# Substitutions in a minibinder against a MafI family immunity protein

The target is a MafI family immunity protein from Teredinibacter turnerae, or possibly one domain of it. Its binding site is mostly helical, with some loop, and mixes aromatic, polar and charged side chains.

Target sequence: MFNLAGEIRQILFSFENSVNGIPCAAKINGFHSGVKDFMLFTLRNAREYLEVGEFLLSFESLCDNLYEIDYPLTKHEIQSLFQIAEIMKLKKERYLFINELGSKISPEEKYSQKSYLS

Starting binder, a helical design of 69 residues: RSPEARRMFLLYALAAIAVLNESSSDEAEEASRQAARIIHIGFRDGRTPEEVLAELPPLVQDAVRRLQA

This is the structural model for those sequences.
Amino acid sequence: MFNLAGEIRQILFSFENSVNGIPCAAKINGFHSGVKDFMLFTLRNAREYLEVGEFLLSFESLCDNLYEIDYPLTKHEIQSLFQIAEIMKLKKERYLFINELGSKISPEEKYSQKSYLS
Amino acid sequence: RSPEARRMFLLYALAAIAVLNESSSDEAEEASRQAARIIHIGFRDGRTPEEVLAELPPLVQDAVRRLQA
């Protein structure tokens, strides 16, 4: 049986694992702040929303922040996020942008590139 | 949303992170939590960066100013 809280918890756990592989030195383009710190902050806030039953805020804050830094998503992650959005009955226009984040490289591979380490 | 507005909201999130990096106090953690919520809801509701900045906790507003200096 699928439940909304469980689905969100599962995708947050998956992102925590992928974030662990990001180099601490990697910076967000145009800022001196680290990609890893930004993602950990994002995941912490999304989890806090989840813990108080704010499922929509948890999902939206996660997705908006993923989009903000162009975070690379696997096909499976995109499918999981769409499933969560469908469980919440969101209009497609509110989450379809997630498809733009699809990538064949992992966060570790992306953020190890020279442009992010300078 | 305009590219400039999105860049400002990202700056505000980074300010909240700076507050947490500077202090482990309950005040800093609460300010950071409030900021994250204010930024997200402001972004969702189409509020201007100026409107969002004015609502941020003072600790976070101070951090925004430092990051812009």

Every structure and effect on binding described here comes from computation, not from measurement. Each candidate is built from, and compared with, the best design so far, called the incumbent.

## Helix 1 and the target's F31 loop

How would M8->F change the interaction with the target?

Prediction: It would strengthen it, and F8 is carried forward. Neither side chain at this helix 1 position makes steady contact with the target, so any benefit is probably indirect. Nearby, binder R6 and F9 come to rest against target E68, and F9 also against N65, while binder L10 loses E68 and binder R37 loses target Y49.

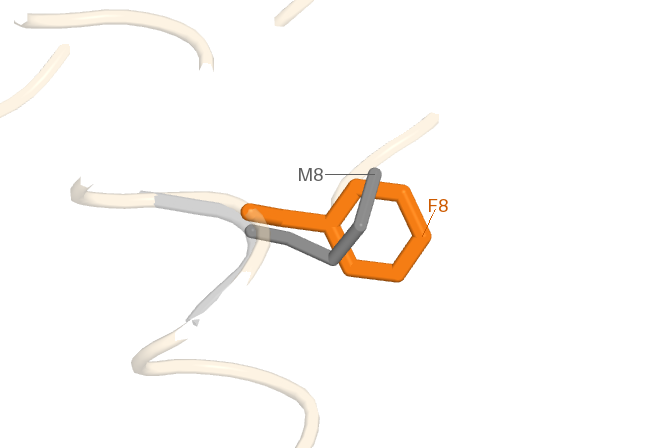
M8->F has no target residue near enough to draw; in the close-ups, old side chains are gray, new ones orange and target residues blue. Here and below, any dashes link polar atoms that lie close in one sampled model; the text follows the consensus of the predictions, so the two can differ.

Is the L14->F variant worse at binding the target than the incumbent?

Prediction: No, it is far better, and it becomes the incumbent. In helix 1, L14 touches target F31 and S33. Phenylalanine keeps those contacts and also reaches target I28 and F38, suggesting that the ring fills a hydrophobic hollow that leucine leaves partly empty. Binder R6 also gains a hydrogen bond to the backbone of target E68.

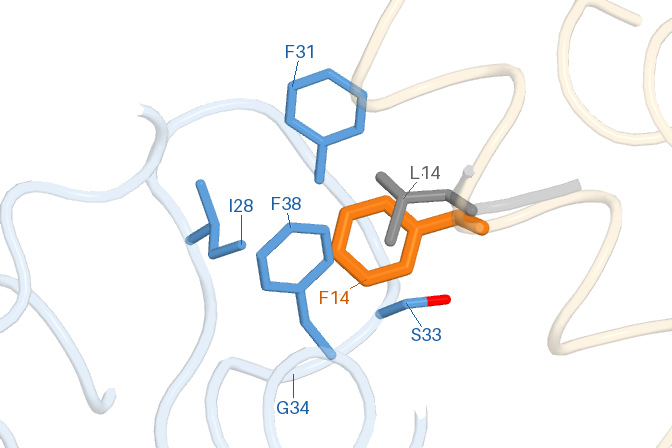
L14->F with target I28, F31, S33, G34 and F38.

## The edges of the site and the face around target F41

What is the expected effect of R1->F with E29->D on binding?

Prediction: The pair is expected to diminish binding greatly, and is dropped. At the binder's N-terminus, R1 forms a salt bridge with target E68, whereas F1 can only lie against it. In helix 2, D29 gains a salt bridge to target R44, which E29 only grazes. The lost charge pair at E68 may outweigh that gain, but the substitutions are not tested separately.

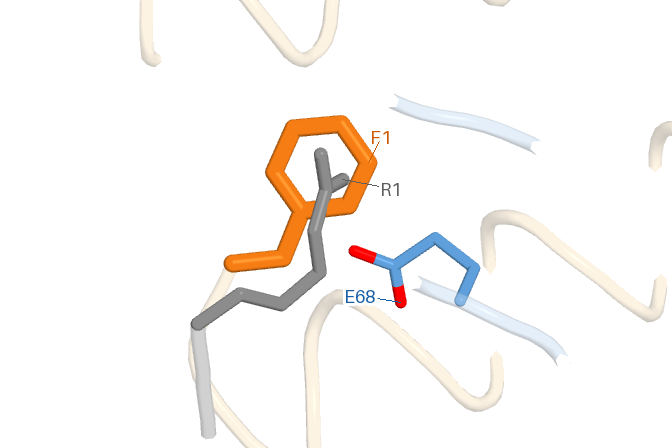
R1->F with target E68.

In which direction does R7->Y with A36->S push binding?

Prediction: Sharply downward, so the incumbent stays. In helix 1, Y7 packs against target F31, which R7 only brushes. In helix 2, A36 sits against target F41 and N45, while S36 hydrogen-bonds to N45 and leaves F41. Binder H40 also loses target L57 and E60. Weaker packing along helix 2 is a plausible cause, though either substitution could be responsible.

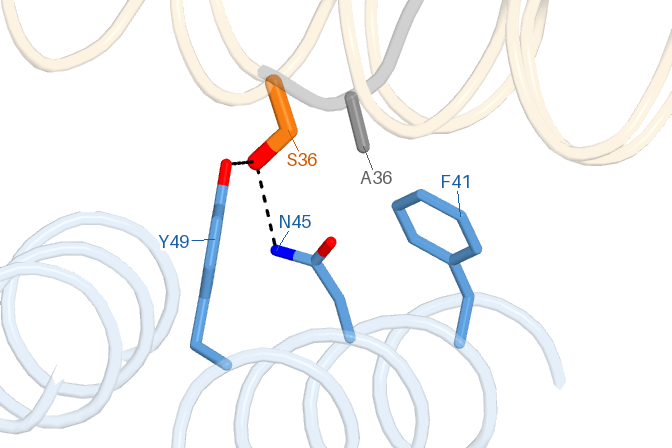
A36->S with target F41, N45 and Y49.

Is the variant with A13->T and L20->E worth pursuing for binding?

Prediction: Yes, it binds better, and both helix 1 substitutions are carried forward. A13 touches target F38, and the slightly larger threonine reaches F41 too. E20 trades leucine's packing on target F41 and R44 for a salt bridge with R44. Both changes make chemical sense, and the credit belongs to the pair.

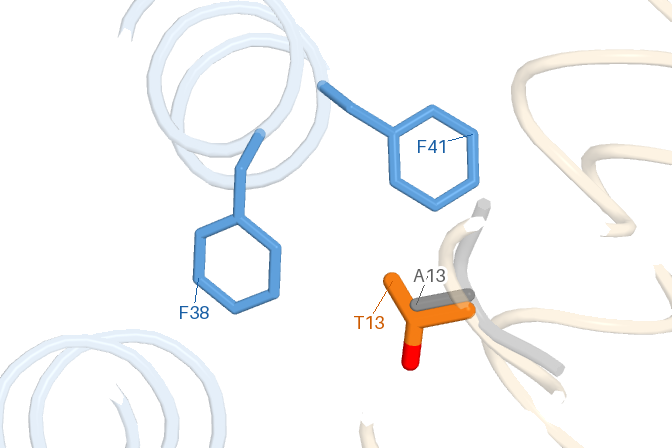
A13->T with target F38 and F41.

Would the R7->Q variant bind the target better or worse than the incumbent?

Prediction: Worse, and R7 stays. Both side chains make only glancing contact with target F31, so the local contacts do not explain the decline. Farther away, binder R33 stops packing on target R44, and binder H40 on target D64.

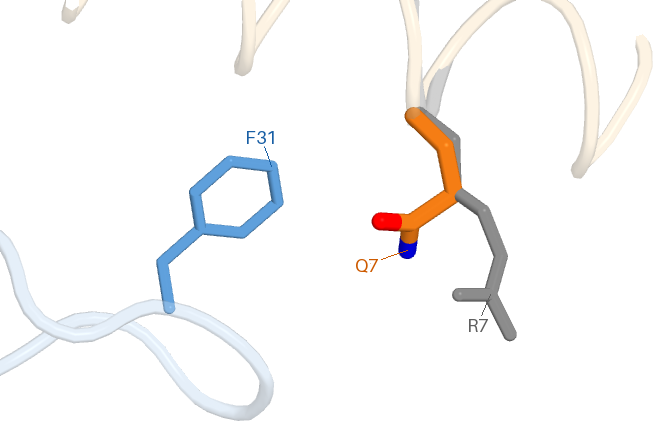
R7->Q with target F31.

## Helix 2 and the target's R44 and E48

How would E20->Q with R33->L change the interaction with the target?

Prediction: It would weaken it, so neither is kept. Q20 packs on target F41 and R44 and hydrogen-bonds to R44, but gives up the salt bridge. In helix 2, L33 still touches target E48 but cannot pair with its charge as R33 does. Binder E29 picks up a salt bridge to target R44, while binder R6 loses one to target E68. The net loss of charge pairing probably hurts, though its source is not isolated.

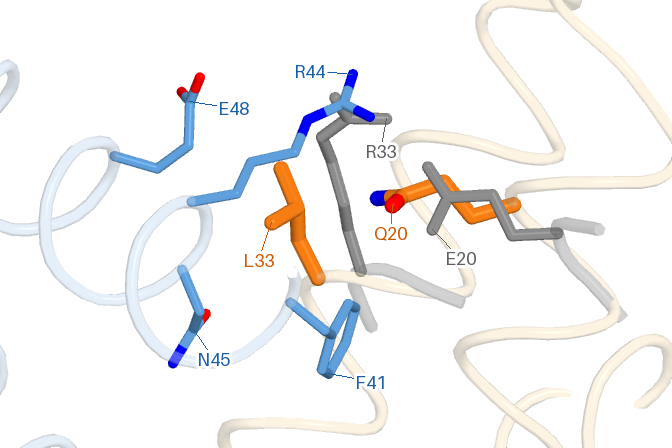
R33->L and E20->Q with target F41, R44, N45 and E48.

Is the R33->K variant worse at binding the target than the incumbent?

Prediction: No, it is about equivalent, and the incumbent keeps R33. Lysine reproduces arginine's packing on target R44 and E48, its salt bridge with E48, and its closeness to the like charge of R44. Either long, positive side chain seems to serve.

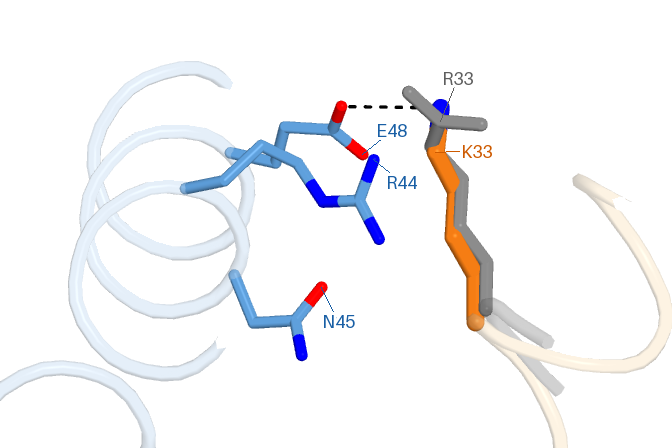
R33->K with target R44, N45 and E48.

What is the expected effect of S32->A with A54->K on binding?

Prediction: Essentially no effect is expected, and the incumbent stands. In helix 2, S32 skims target F41 and R44, whereas A32 settles against F41. Position 54, in helix 3, has no steady target contact with either side chain. The added packing, and a new hydrogen bond from binder H40 to target D64, bring no evident net gain.

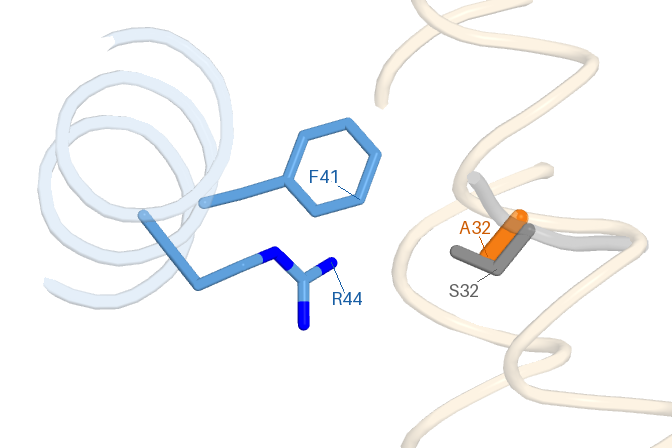
S32->A with target F41 and R44.

In which direction does R33->S with A36->F push binding?

Prediction: Neither way; it stays about level, and the pair is not adopted. S33 gives up the salt bridge with target E48 but hydrogen-bonds to target R44, with no like charges to repel. Where A36 touches only target F41, F36 also spreads over T42, N45, Y49 and S61. The broader packing may offset the lost salt bridge, but neither effect is seen alone.

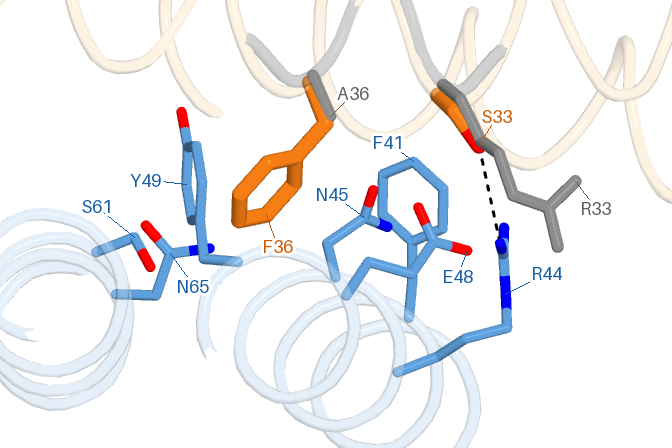
A36->F and R33->S with target F41, R44, N45, E48, Y49 and S61.

## The target's aromatic patch and its charged flank

Is the T13->D variant worth pursuing for binding?

Prediction: No, it binds worse, and T13 stays. Threonine lies against target F38 and F41, while aspartate keeps only F38. Burying a carboxylate beside aromatic rings, with no positive partner, probably costs more in lost hydration than it returns.

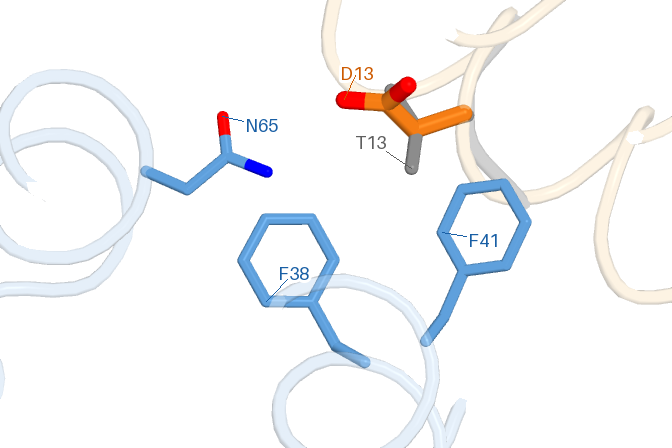
T13->D with target F38, F41 and N65.

Would the L10->W variant bind the target better or worse than the incumbent?

Prediction: Far worse, so it is set aside. In helix 1, L10 packs on target F31 and F38. Tryptophan adds target I28, E68 and I69, but binder H40 loses target E60 and D64. The bulky ring may shift the way the binder sits, so touching more of the target need not mean fitting it better.

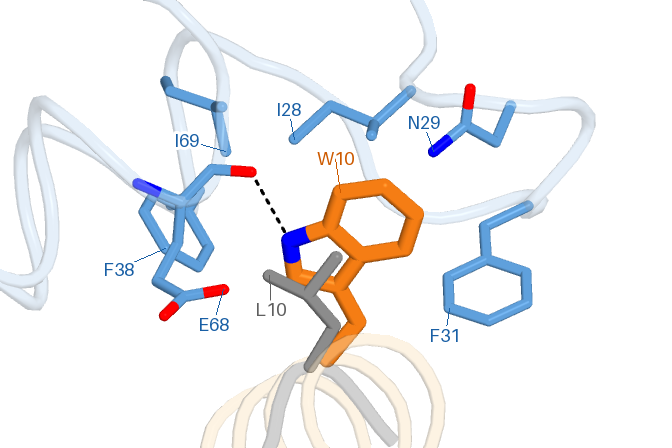
L10->W with target I28, F31, F38, E68 and I69.

How would R33->E change the interaction with the target?

Prediction: It would weaken it, and R33 remains. Glutamate replaces the salt bridge to target E48 with a meeting of negative charges, and forms no bridge to target R44 in return. Repulsion from E48 is the likely penalty.

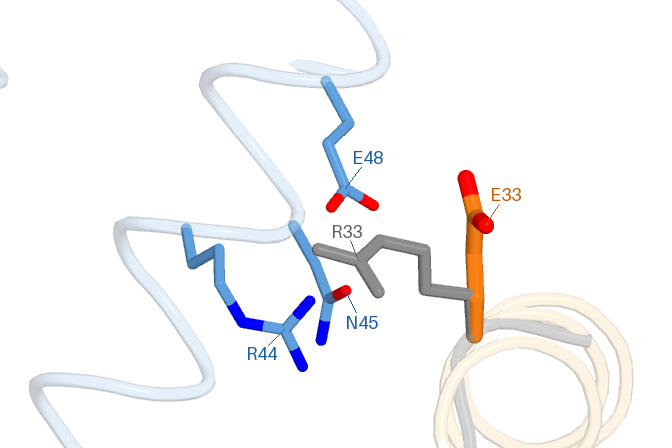
R33->E with target R44, N45 and E48.

Is the L10->Y variant worse at binding the target than the incumbent?

Prediction: Yes, much worse, and L10 is retained. Tyrosine keeps leucine's contacts with target F31 and F38, reaches I28, E68 and I69, and hydrogen-bonds to the E68 backbone. That it fares poorly even so, as tryptophan does, suggests this position has too little room for a large ring.

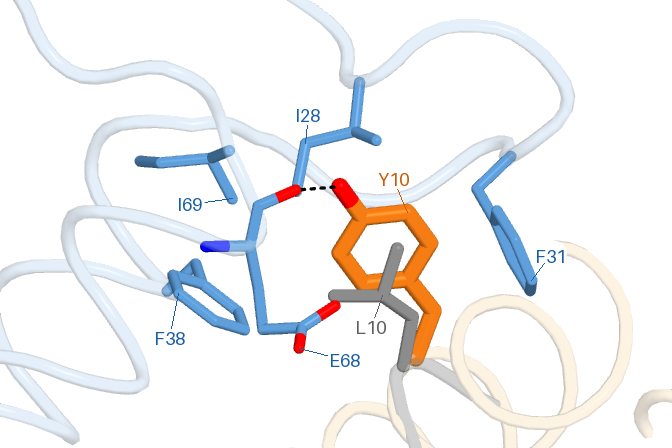
L10->Y with target I28, F31, F38, E68 and I69.

What is the expected effect of I17->W on binding?

Prediction: It is expected to diminish binding greatly, so I17 stays. Both side chains pack from helix 1 onto target D37 and F41, so tryptophan adds bulk without finding new partners. Crowding is possible, but the contacts alone do not account for so large a decline.

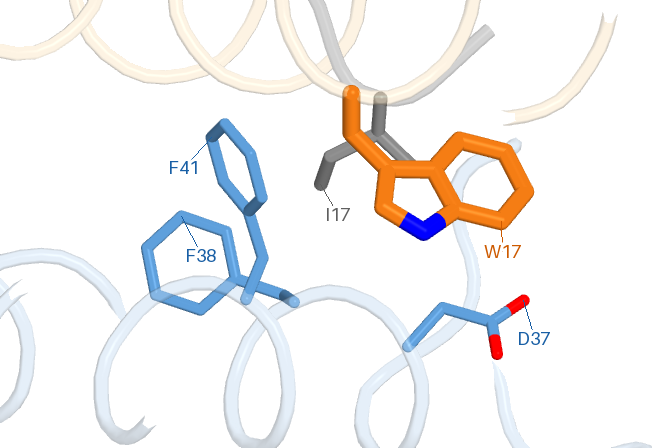
I17->W with target D37, F38 and F41.

In which direction does T13->F push binding?

Prediction: Downward, and the incumbent is unchanged. Phenylalanine touches target F38 and F41, just as threonine does, so the contacts give no clear reason. Taken with the aspartate result, this suggests a space suited to a small, uncharged side chain.

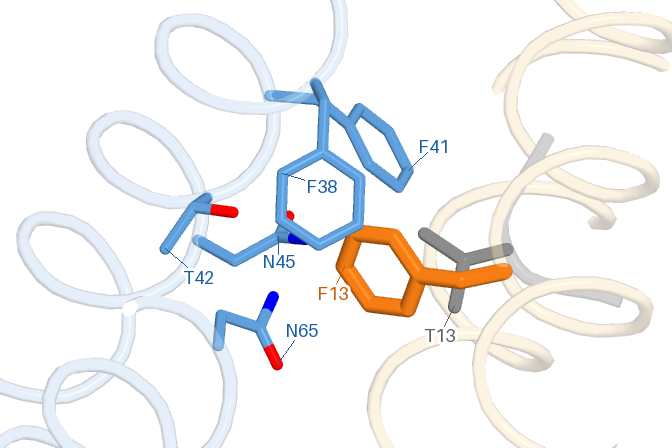
T13->F with target F38, F41, T42, N45 and N65.

## The whole interface

The best design overall carries M8->F, A13->T, L14->F and L20->E. It is predicted to bind far better than the starting binder, with a confidently modelled interface.

Final sequence: RSPEARRFFLLYTFAAIAVENESSSDEAEEASRQAARIIHIGFRDGRTPEEVLAELPPLVQDAVRRLQA

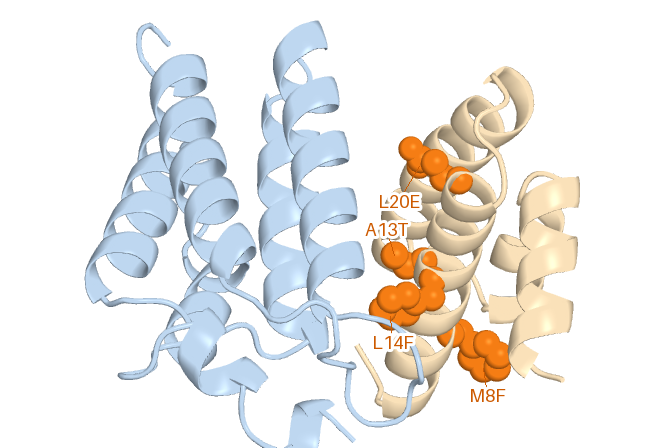
The final complex, with the target pale blue, the binder pale orange and the side chains that differ from the start as orange spheres.

The predictions favor a binder whose helix 1 covers target F31, F38 and F41 with side chains of well-matched size. The clearest gain comes from phenylalanine at binder position 14, reaching toward target I28 and F38. Around it, they favor aliphatic L10 and I17 and a small, uncharged residue such as threonine at 13. F8 also helps, apparently indirectly.

At the rim, the favored design pairs opposite charges: binder E20 with target R44, arginine or lysine at binder 33 with target E48, and binder R1 and R6 with target E68. Support for E20 and R1 comes only from paired substitutions, and the charge at 33 can be given up when S33 comes with F36. Binder A16 and A36 rest on target F41, and binder H40 lies against target L57, E60, S61 and D64.

The predictions argue against large rings at binder positions 10, 13 and 17, negative charge at 13 or 33, and glutamine in place of R7.